# Redesigning a nanobody against a Rhodococcus three-helix bundle

The target is a three-helix bundle dimerization domain-containing protein from an unclassified Rhodococcus.

Target sequence: MSPEEEQRQIKLVVDRLSLRYPEKTYAQVSDAVARAYGGFAGGRIRDFIPLLVERHADQELARAVVPVRP

Starting nanobody, numbered sequentially: QVQLVESGGGLVQAGGSLRLSCAASERTARFEVMGWFRQAPGKEREFVAAILISDGRTDYADSVKGRFTISRDNNKNTISLQMNSLKPEDTAVYYCAALDRIPYYSGRPGTVHWGQGTQVTVSS

The two are predicted to dock like this:
């Protein structure tokens, strides 16, 4: 999988999770996905990464409380 | 030693169906994700489908979405790939792959295990 295709797949993860968590802002979902994605920087088979990222971000969002920003 | 053995390949006419199976020598719970890759003659190996072993969440290459279905049977230590509406372009050697389960916080990639492959040939 090319780096460009990997980024496209990660964007799709954000879109799917945004639909699953309508009470979360796009930024909250995007940040959770970015945190999960950073955990797989060393992975060798990149084709599994979007699925793994979605699971980890989903788990974080299911537990998270929306922070109040100043 | 983890061993993955594919079965169910063969020759089928376009529009037909095949079901591939991948049997693991150990319990599938040791793996985080399992999936299928394929390689056509003269082409690079490409991703087909994956399934998270613990919760059954799946992902598919765009070229097979709606036609292929990956499933798991943790009691039999297998995954399967149901391939419907087959096209000549689906002709390839299909490989099973499994990624070891490791703690997420480790930051290290898990070991990937590969099967030997099973040939699928779709005739016009």
């Amino acid at each position: 999988m090319s780096p460009e295709e990997e980024q496209r797949q990660i964007k799709l993860v954000v879109d799917r999770l945004s639909l699953r968590y309508p009470e979360k802002t796009y930024a909250q979902v995007s940040d959770a996905v970015a945190r999960a994605y950073g955990g797989f920087a060393g992975g060798r088979i990149r084709d599994f990464i979007p699925l793994l990222v979605e699971r980890h971000a989903d788990q974080e969002l299911a537990r998270a409380v929306v922070p109040v920003r100043p | 030693q983890v061993q993955l053995v594919e079965s169910g390949g063969g020759l089928v006419q376009a529009g037909g169906s095949l079901r591939l199976s991948c049997a693991a020598s150990e319990r599938t719970a040791r793996f985080e994700v399992m999936g299928w890759f394929r390689q056509a003659p003269g082409k690079e190996r490409e991703f087909v489908a994956a399934i998270l072993i613990s919760d059954g969440r799946t992902d598919y290459a765009d070229s097979v979405k709606g036609r292929f279905t990956i499933s798991r049977d943790n009691n039999k230590n297998t995954i399967s790939l149901q391939m419907n509406s087959l096209k000549p372009e689906d002709t390839a050697v299909y490989y099973c792959a499994a990624l070891d389960r490791i703690p997420y916080y480790s930051g290290r990639p898990g070991t990937v295990h590969w099967g030997q492959g099973t040939q699928v040939t779709v005739s016009s």

All structures and effects here are computed predictions, not measurements.

## A50S/G107I

Q: What do a hydroxyl in CDR2 and more bulk in CDR3 do?

A: A50S/G107I is predicted to bind much more weakly, with no reliable pose. Binder A50 rests against target F48, a ring that may suit a nonpolar neighbor better. G107 has no steady contact, but replacing glycine could restrict its loop.

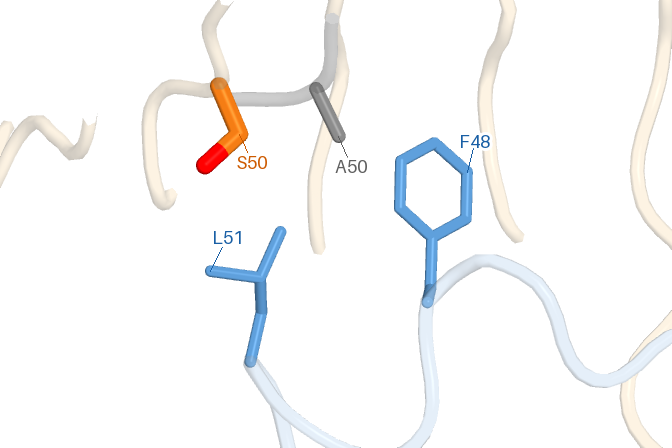
A50S near target F48 and L51, with the old side chain gray, the new one orange and target residues blue. Only one of the repeated predictions is pictured each time, with dashes for its possible hydrogen bonds; only those that persist from model to model count as bonds in the text.

## A50H/Y104F

Q: How do histidine at 50 and phenylalanine at 104 fare?

A: Predicted binding is far weaker for A50H/Y104F, and the pose is uncertain. Binder Y104 lies against target G39, F40 and H56 and hydrogen-bonds to the backbone of R35 and A36. Phenylalanine lacks its hydroxyl, while histidine may crowd target F48.

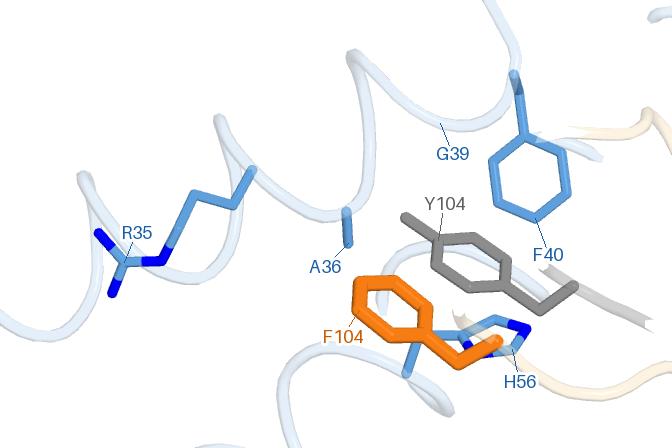
Y104F near target R35, A36, G39, F40 and H56.

## L52D/I53V

Q: What happens when CDR2 takes on another acid?

A: L52D/I53V is predicted to bind more tightly and becomes the baseline. Binder D52 keeps leucine's contacts with target L51 and R55 and adds a salt bridge to R55, a plausible source of the gain. Position 53 has no steady contact either way. Binder S54 loses its hydrogen bond to R55, but now packs against that arginine, as do binder D55 and R57.

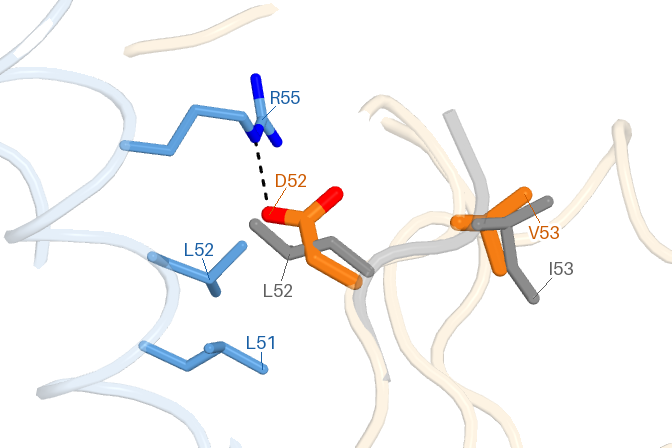
L52D/I53V near target L51, L52 and R55.

## A29L/D59S/L99R

Q: What about one change in each CDR?

A: With A29L/D59S/L99R, predicted binding tightens, giving a new baseline. Binder S59 settles against target L51, which aspartate only grazed. R99 contacts target F48 as leucine did, and arginine can suit an aromatic ring. Position 29 has no steady contact, and binder E32 loses its salt bridge to target R55. No single change can take the credit.

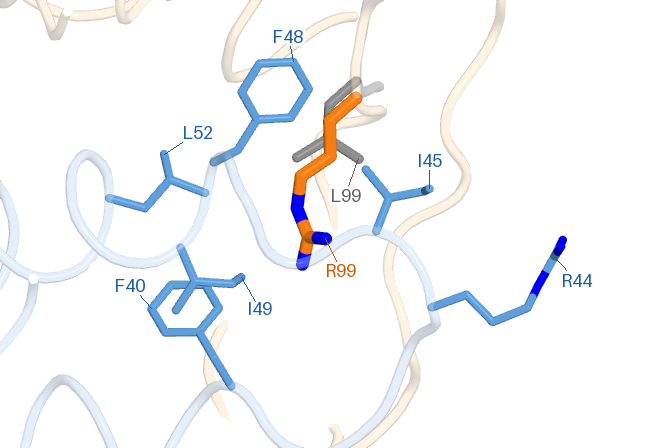
L99R near target F40, I45, F48 and L52.

## G35L/D52Y/S59V

Q: How does the nanobody respond to three larger side chains?

A: G35L/D52Y/S59V is predicted to bind much more weakly, and no convincing complex emerges. Tyrosine cannot form binder D52's salt bridge to target R55. Leucine at 35 and valine at 59 may also crowd target F48 and L51, respectively.

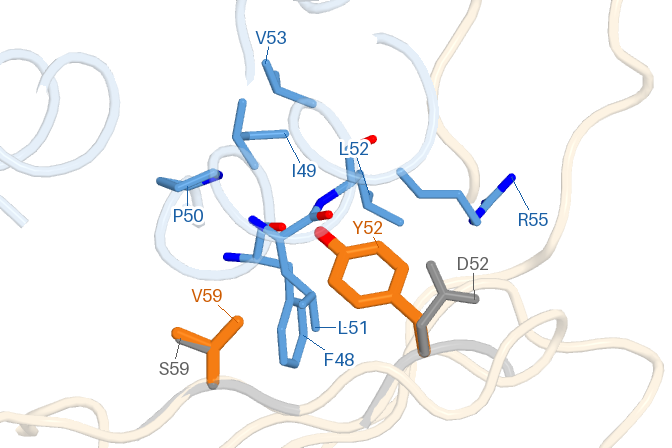
D52Y/S59V on the earlier pose, near target F48, L51 and R55.

## V33R/M34I/R57E

Q: What follows from rearranging charges in CDR1 and CDR2?

A: V33R/M34I/R57E has far weaker predicted binding and no dependable pose. Binder V33 sits against target F48 and L52, perhaps too snugly for arginine, while M34 only brushes F48. R57E replaces the salt-bridge partner of target D58 with a like charge.

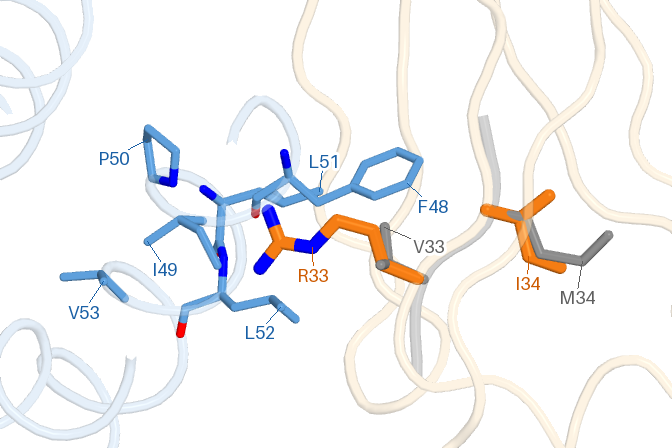
V33R/M34I on the earlier pose, near target F48, L51 and L52.

## V33A/S54A/S59D

Q: How do two alanines and a restored aspartate combine?

A: The prediction for V33A/S54A/S59D is much weaker binding, without a settled pose. In the baseline, these positions touch target F48 and L52, R55, and L51, respectively. Charge beside the nonpolar L51 may be costly, although earlier baselines accommodate D59.

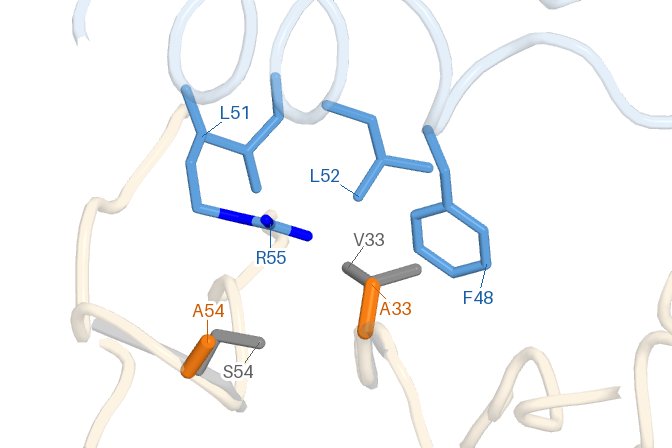
V33A/S54A on the earlier pose, near target F48, L52 and R55.

## V33L/Y104T

Q: What if position 33 grows while 104 shrinks?

A: V33L/Y104T is expected to bind far more weakly, its placement uncertain. Threonine has a hydroxyl but probably cannot reach the target backbone as binder Y104 does. Leucine may press too hard on target F48 and L52.

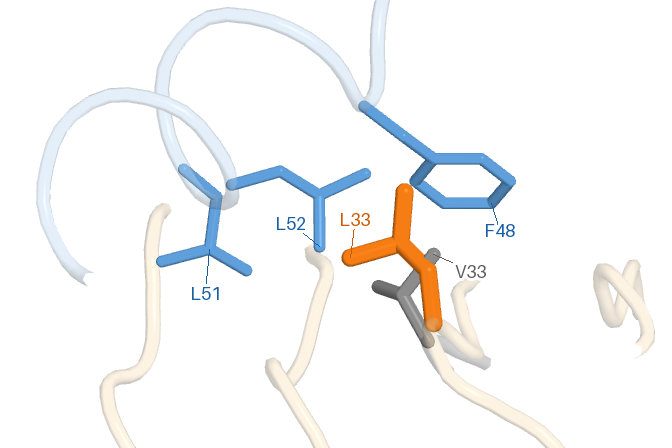
V33L on the earlier pose, near target F48, L51 and L52.

## V33A/D52T/R99L

Q: What does neutralizing two charges do alongside V33A?

A: Predicted binding weakens sharply with V33A/D52T/R99L, and no reliable pose remains. Threonine gives up the salt bridge to target R55, while the other changes both alter packing around target F48. Their effects cannot be separated.

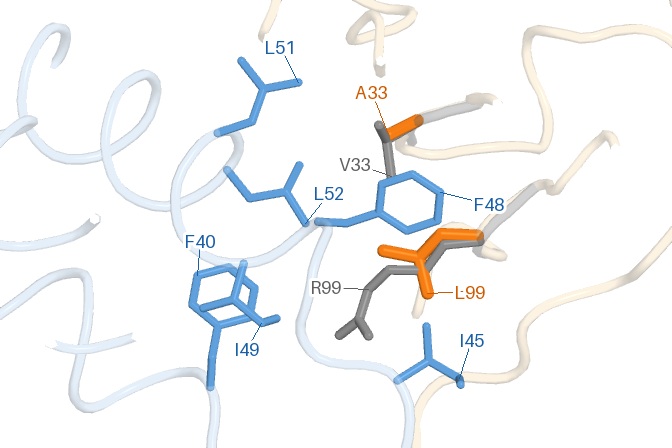
R99L/V33A on the earlier pose, near target I45, F48 and L52.

## D52L/Y104V

Q: How do two aliphatic replacements perform?

A: D52L/Y104V is predicted to bind much more weakly, with the pose unresolved. Restoring leucine forfeits the charge pairing with target R55. Valine offers neither a ring for target F40 and H56 nor a side-chain hydrogen bond.

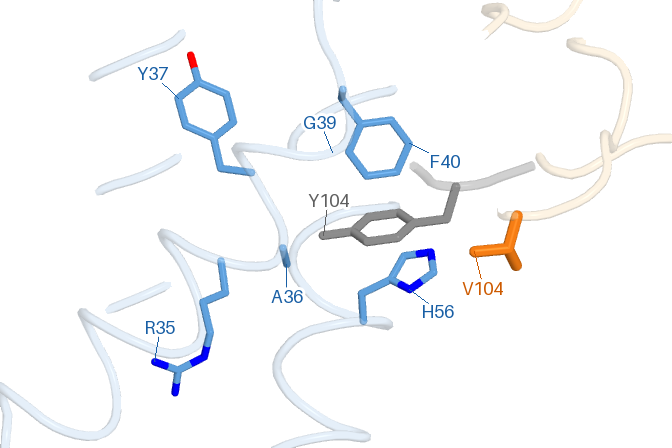
Y104V on the earlier pose, near target R35, A36, F40 and H56.

## S59V/Y104D

Q: What about valine at 59 and an acid at 104?

A: S59V/Y104D gives far weaker predicted binding and no trustworthy pose. Aspartate is short and charged, a likely mismatch for the target surface at G39 and F40. Valine's effect beside target L51 cannot be read separately.

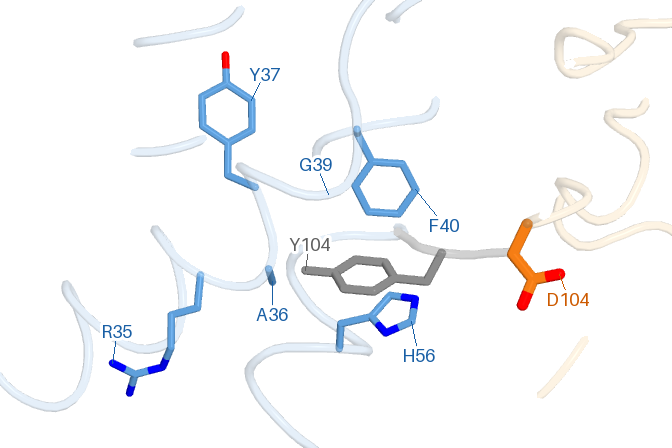
Y104D on the earlier pose, near target A36, G39, F40 and H56.

## V33F/D52Y/G107N

Q: What do two added rings and an asparagine bring?

A: V33F/D52Y/G107N is predicted to bind far more weakly, without a clear placement. The rings may overfill the space by target F48, L51 and L52, and the salt bridge from binder D52 is forfeited. Binder G107 only skims target A41.

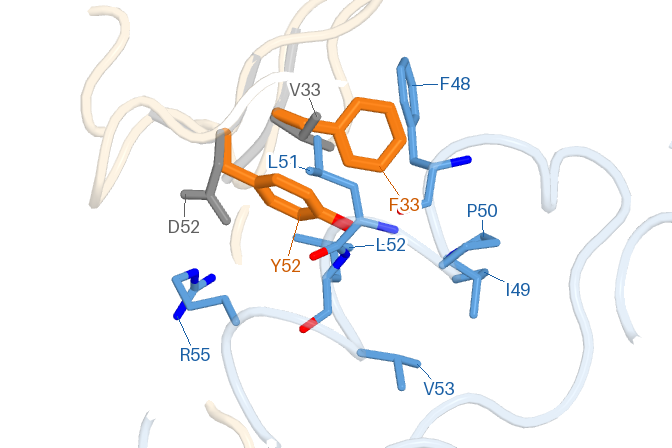
D52Y/V33F on the earlier pose, near target F48, L51, L52 and R55.

## V33I/A50K/S54R

Q: How does the design fare with isoleucine and two more positive charges?

A: Much weaker binding is predicted for V33I/A50K/S54R, with no credible pose. Isoleucine and lysine both add bulk beside target F48, and arginine at binder position 54 may repel target R55.

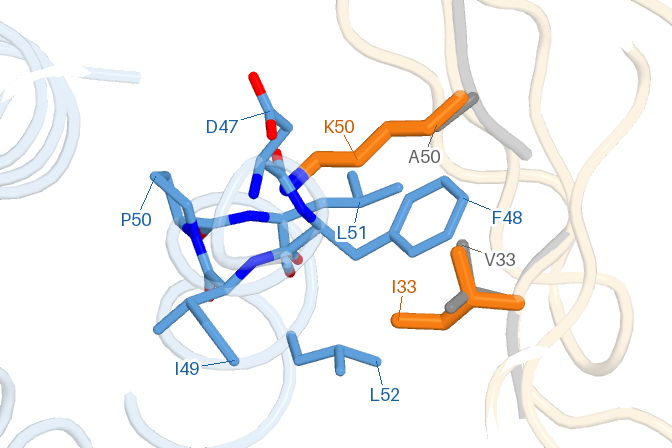
A50K/V33I on the earlier pose, near target D47, F48 and L52.

## S59D/Y104P

Q: What happens with aspartate in CDR2 and proline in CDR3?

A: S59D/Y104P is expected to bind much more weakly, and its pose is in doubt. Proline removes the tyrosine that spans target A36, F40 and H56 and may reshape the loop. Aspartate again puts charge near target L51.

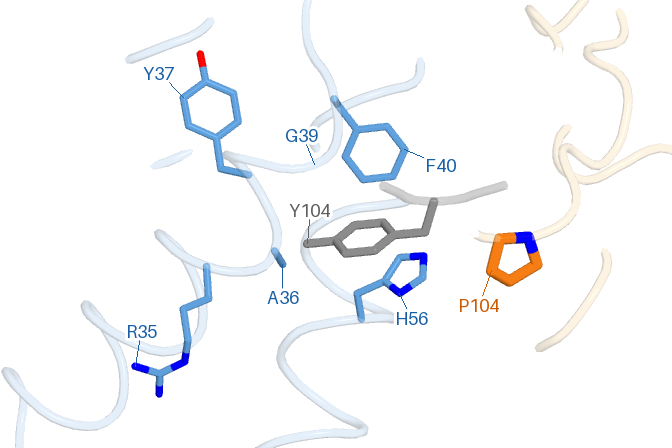
Y104P on the earlier pose, near target R35, A36, F40 and H56.

## Y104I/G107S

Q: What comes of changing CDR3 alone?

A: Predicted binding is far weaker for Y104I/G107S, with no firm pose. Isoleucine is hydrophobic but lacks tyrosine's flat ring and hydroxyl. Serine could also restrict the loop near target A41.

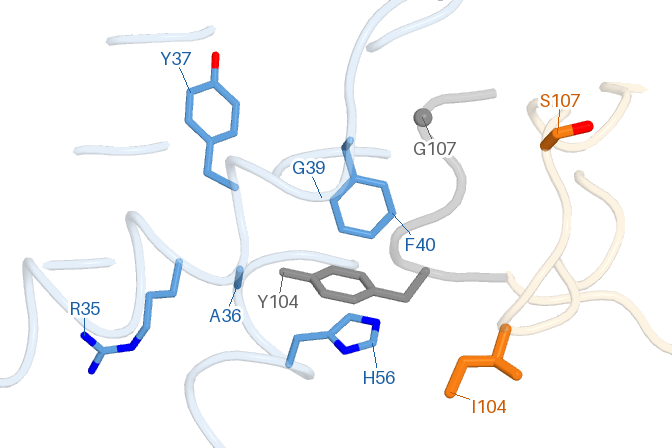
Y104I/G107S on the earlier pose, near target A36, G39, F40 and H56.

## S54N/R57K/R99N

Q: What if two arginines and a serine become other polar residues?

A: S54N/R57K/R99N is predicted to bind much more weakly. Binder K57 keeps the salt bridge to target D58 but loses arginine's contacts with L51 and R55. N54 scarcely reaches target R55, while N99 still touches F48. Binder D52 also leaves target L51, and binder D55 leaves R55. Looser CDR2 packing seems to outweigh gains elsewhere, including binder E32's restored salt bridge to R55.

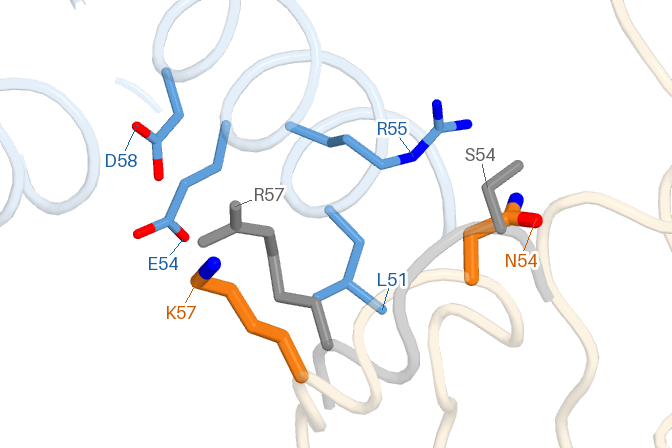
R57K/S54N near target L51, E54, R55 and D58.

## D55S/R57T

Q: How do two small hydroxyl residues do in CDR2?

A: D55S/R57T yields far weaker predicted binding and an uncertain pose. Serine removes a negative charge beside target R55. Threonine cannot form a salt bridge with target D58 and probably covers less of L51 and E54.

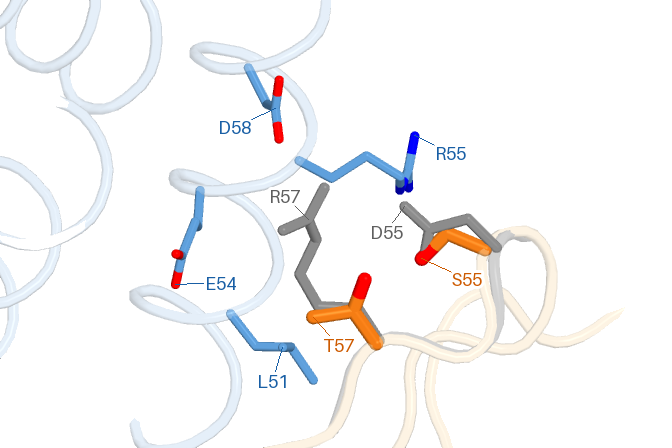
R57T/D55S on the earlier pose, near target L51, E54, R55 and D58.

## V33A/S59D

Q: What do these two changes do with S54 retained?

A: V33A/S59D is predicted to bind much more weakly, in a different pose. Binder A33 touches target D47 and F48 rather than F48 and L52. Position 59 leaves target L51 and hydrogen-bonds to the backbone of R44 and I45. These new contacts apparently do not make up for the shift.

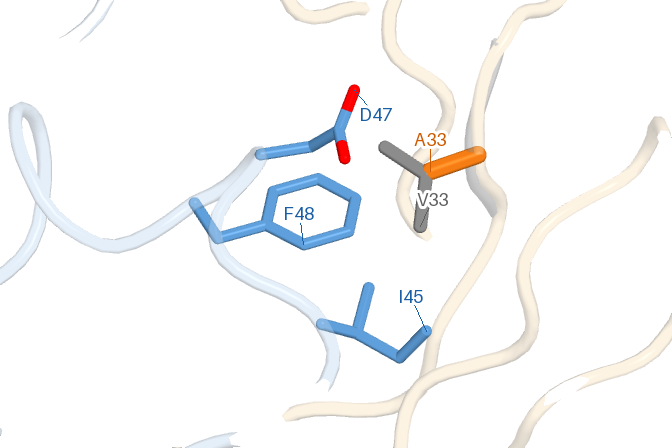
V33A with the old binder laid onto the new pose, near target I45, D47 and F48.

## V33A/S54A

Q: What do the two alanines do with S59 retained?

A: V33A/S54A is predicted to bind more tightly and becomes the baseline. Binder A33 keeps target F48 but lets go of L52, A54 still touches target R55, and binder Y105 gains contact with target G38. The contacts do not clearly explain the gain. Since V33A/S54A/S59D differs only at 59, aspartate there accounts for that design's much weaker predicted binding.

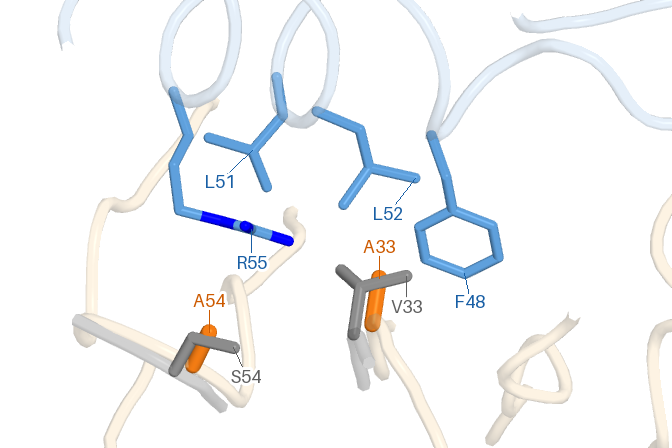
V33A/S54A near target F48, L51, L52 and R55.

## The resulting nanobody

The best design carries A29L/V33A/L52D/I53V/S54A/D59S/L99R. It has a confidently modelled interface and is predicted to bind far more tightly than the start.

Final sequence: QVQLVESGGGLVQAGGSLRLSCAASERTLRFEAMGWFRQAPGKEREFVAAIDVADGRTSYADSVKGRFTISRDNNKNTISLQMNSLKPEDTAVYYCAARDRIPYYSGRPGTVHWGQGTQVTVSS

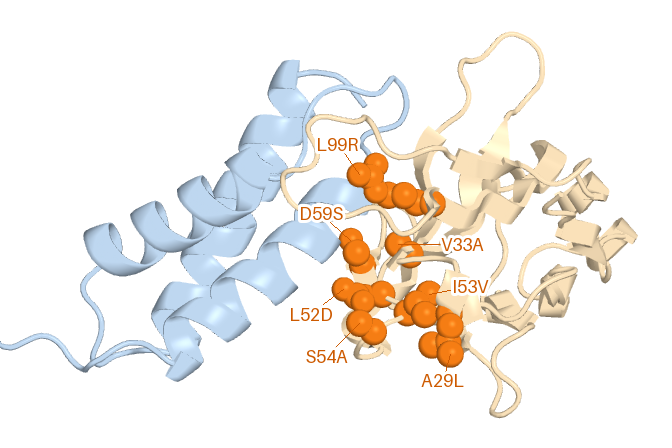
The final complex, with the target pale blue, the binder pale orange and changed side chains as orange spheres.

## What this target wants

The predictions favor a close fit around target F48: small, nonpolar residues at binder positions 33 and 50, joined by F37, A97, R99 and V112. Binder F37, V112 and W114 give target I45 hydrophobic cover.

Along the neighboring target helix, they favor complementary charges and close packing: binder D52, A54 and D55 around R55, and binder R57 against D58. Binder D62 also pairs with target R8. In CDR3, they favor tyrosine at 104, which covers target G39, F40 and H56 and hydrogen-bonds to the A36 backbone, while binder Y105 bonds to the backbone of target R35.

In this setting, the predictions favor serine over aspartate at binder position 59. They also argue against enlarging 33 or 50, removing the acid at 52, or replacing R57 or Y104, although each of those changes is tested only alongside others.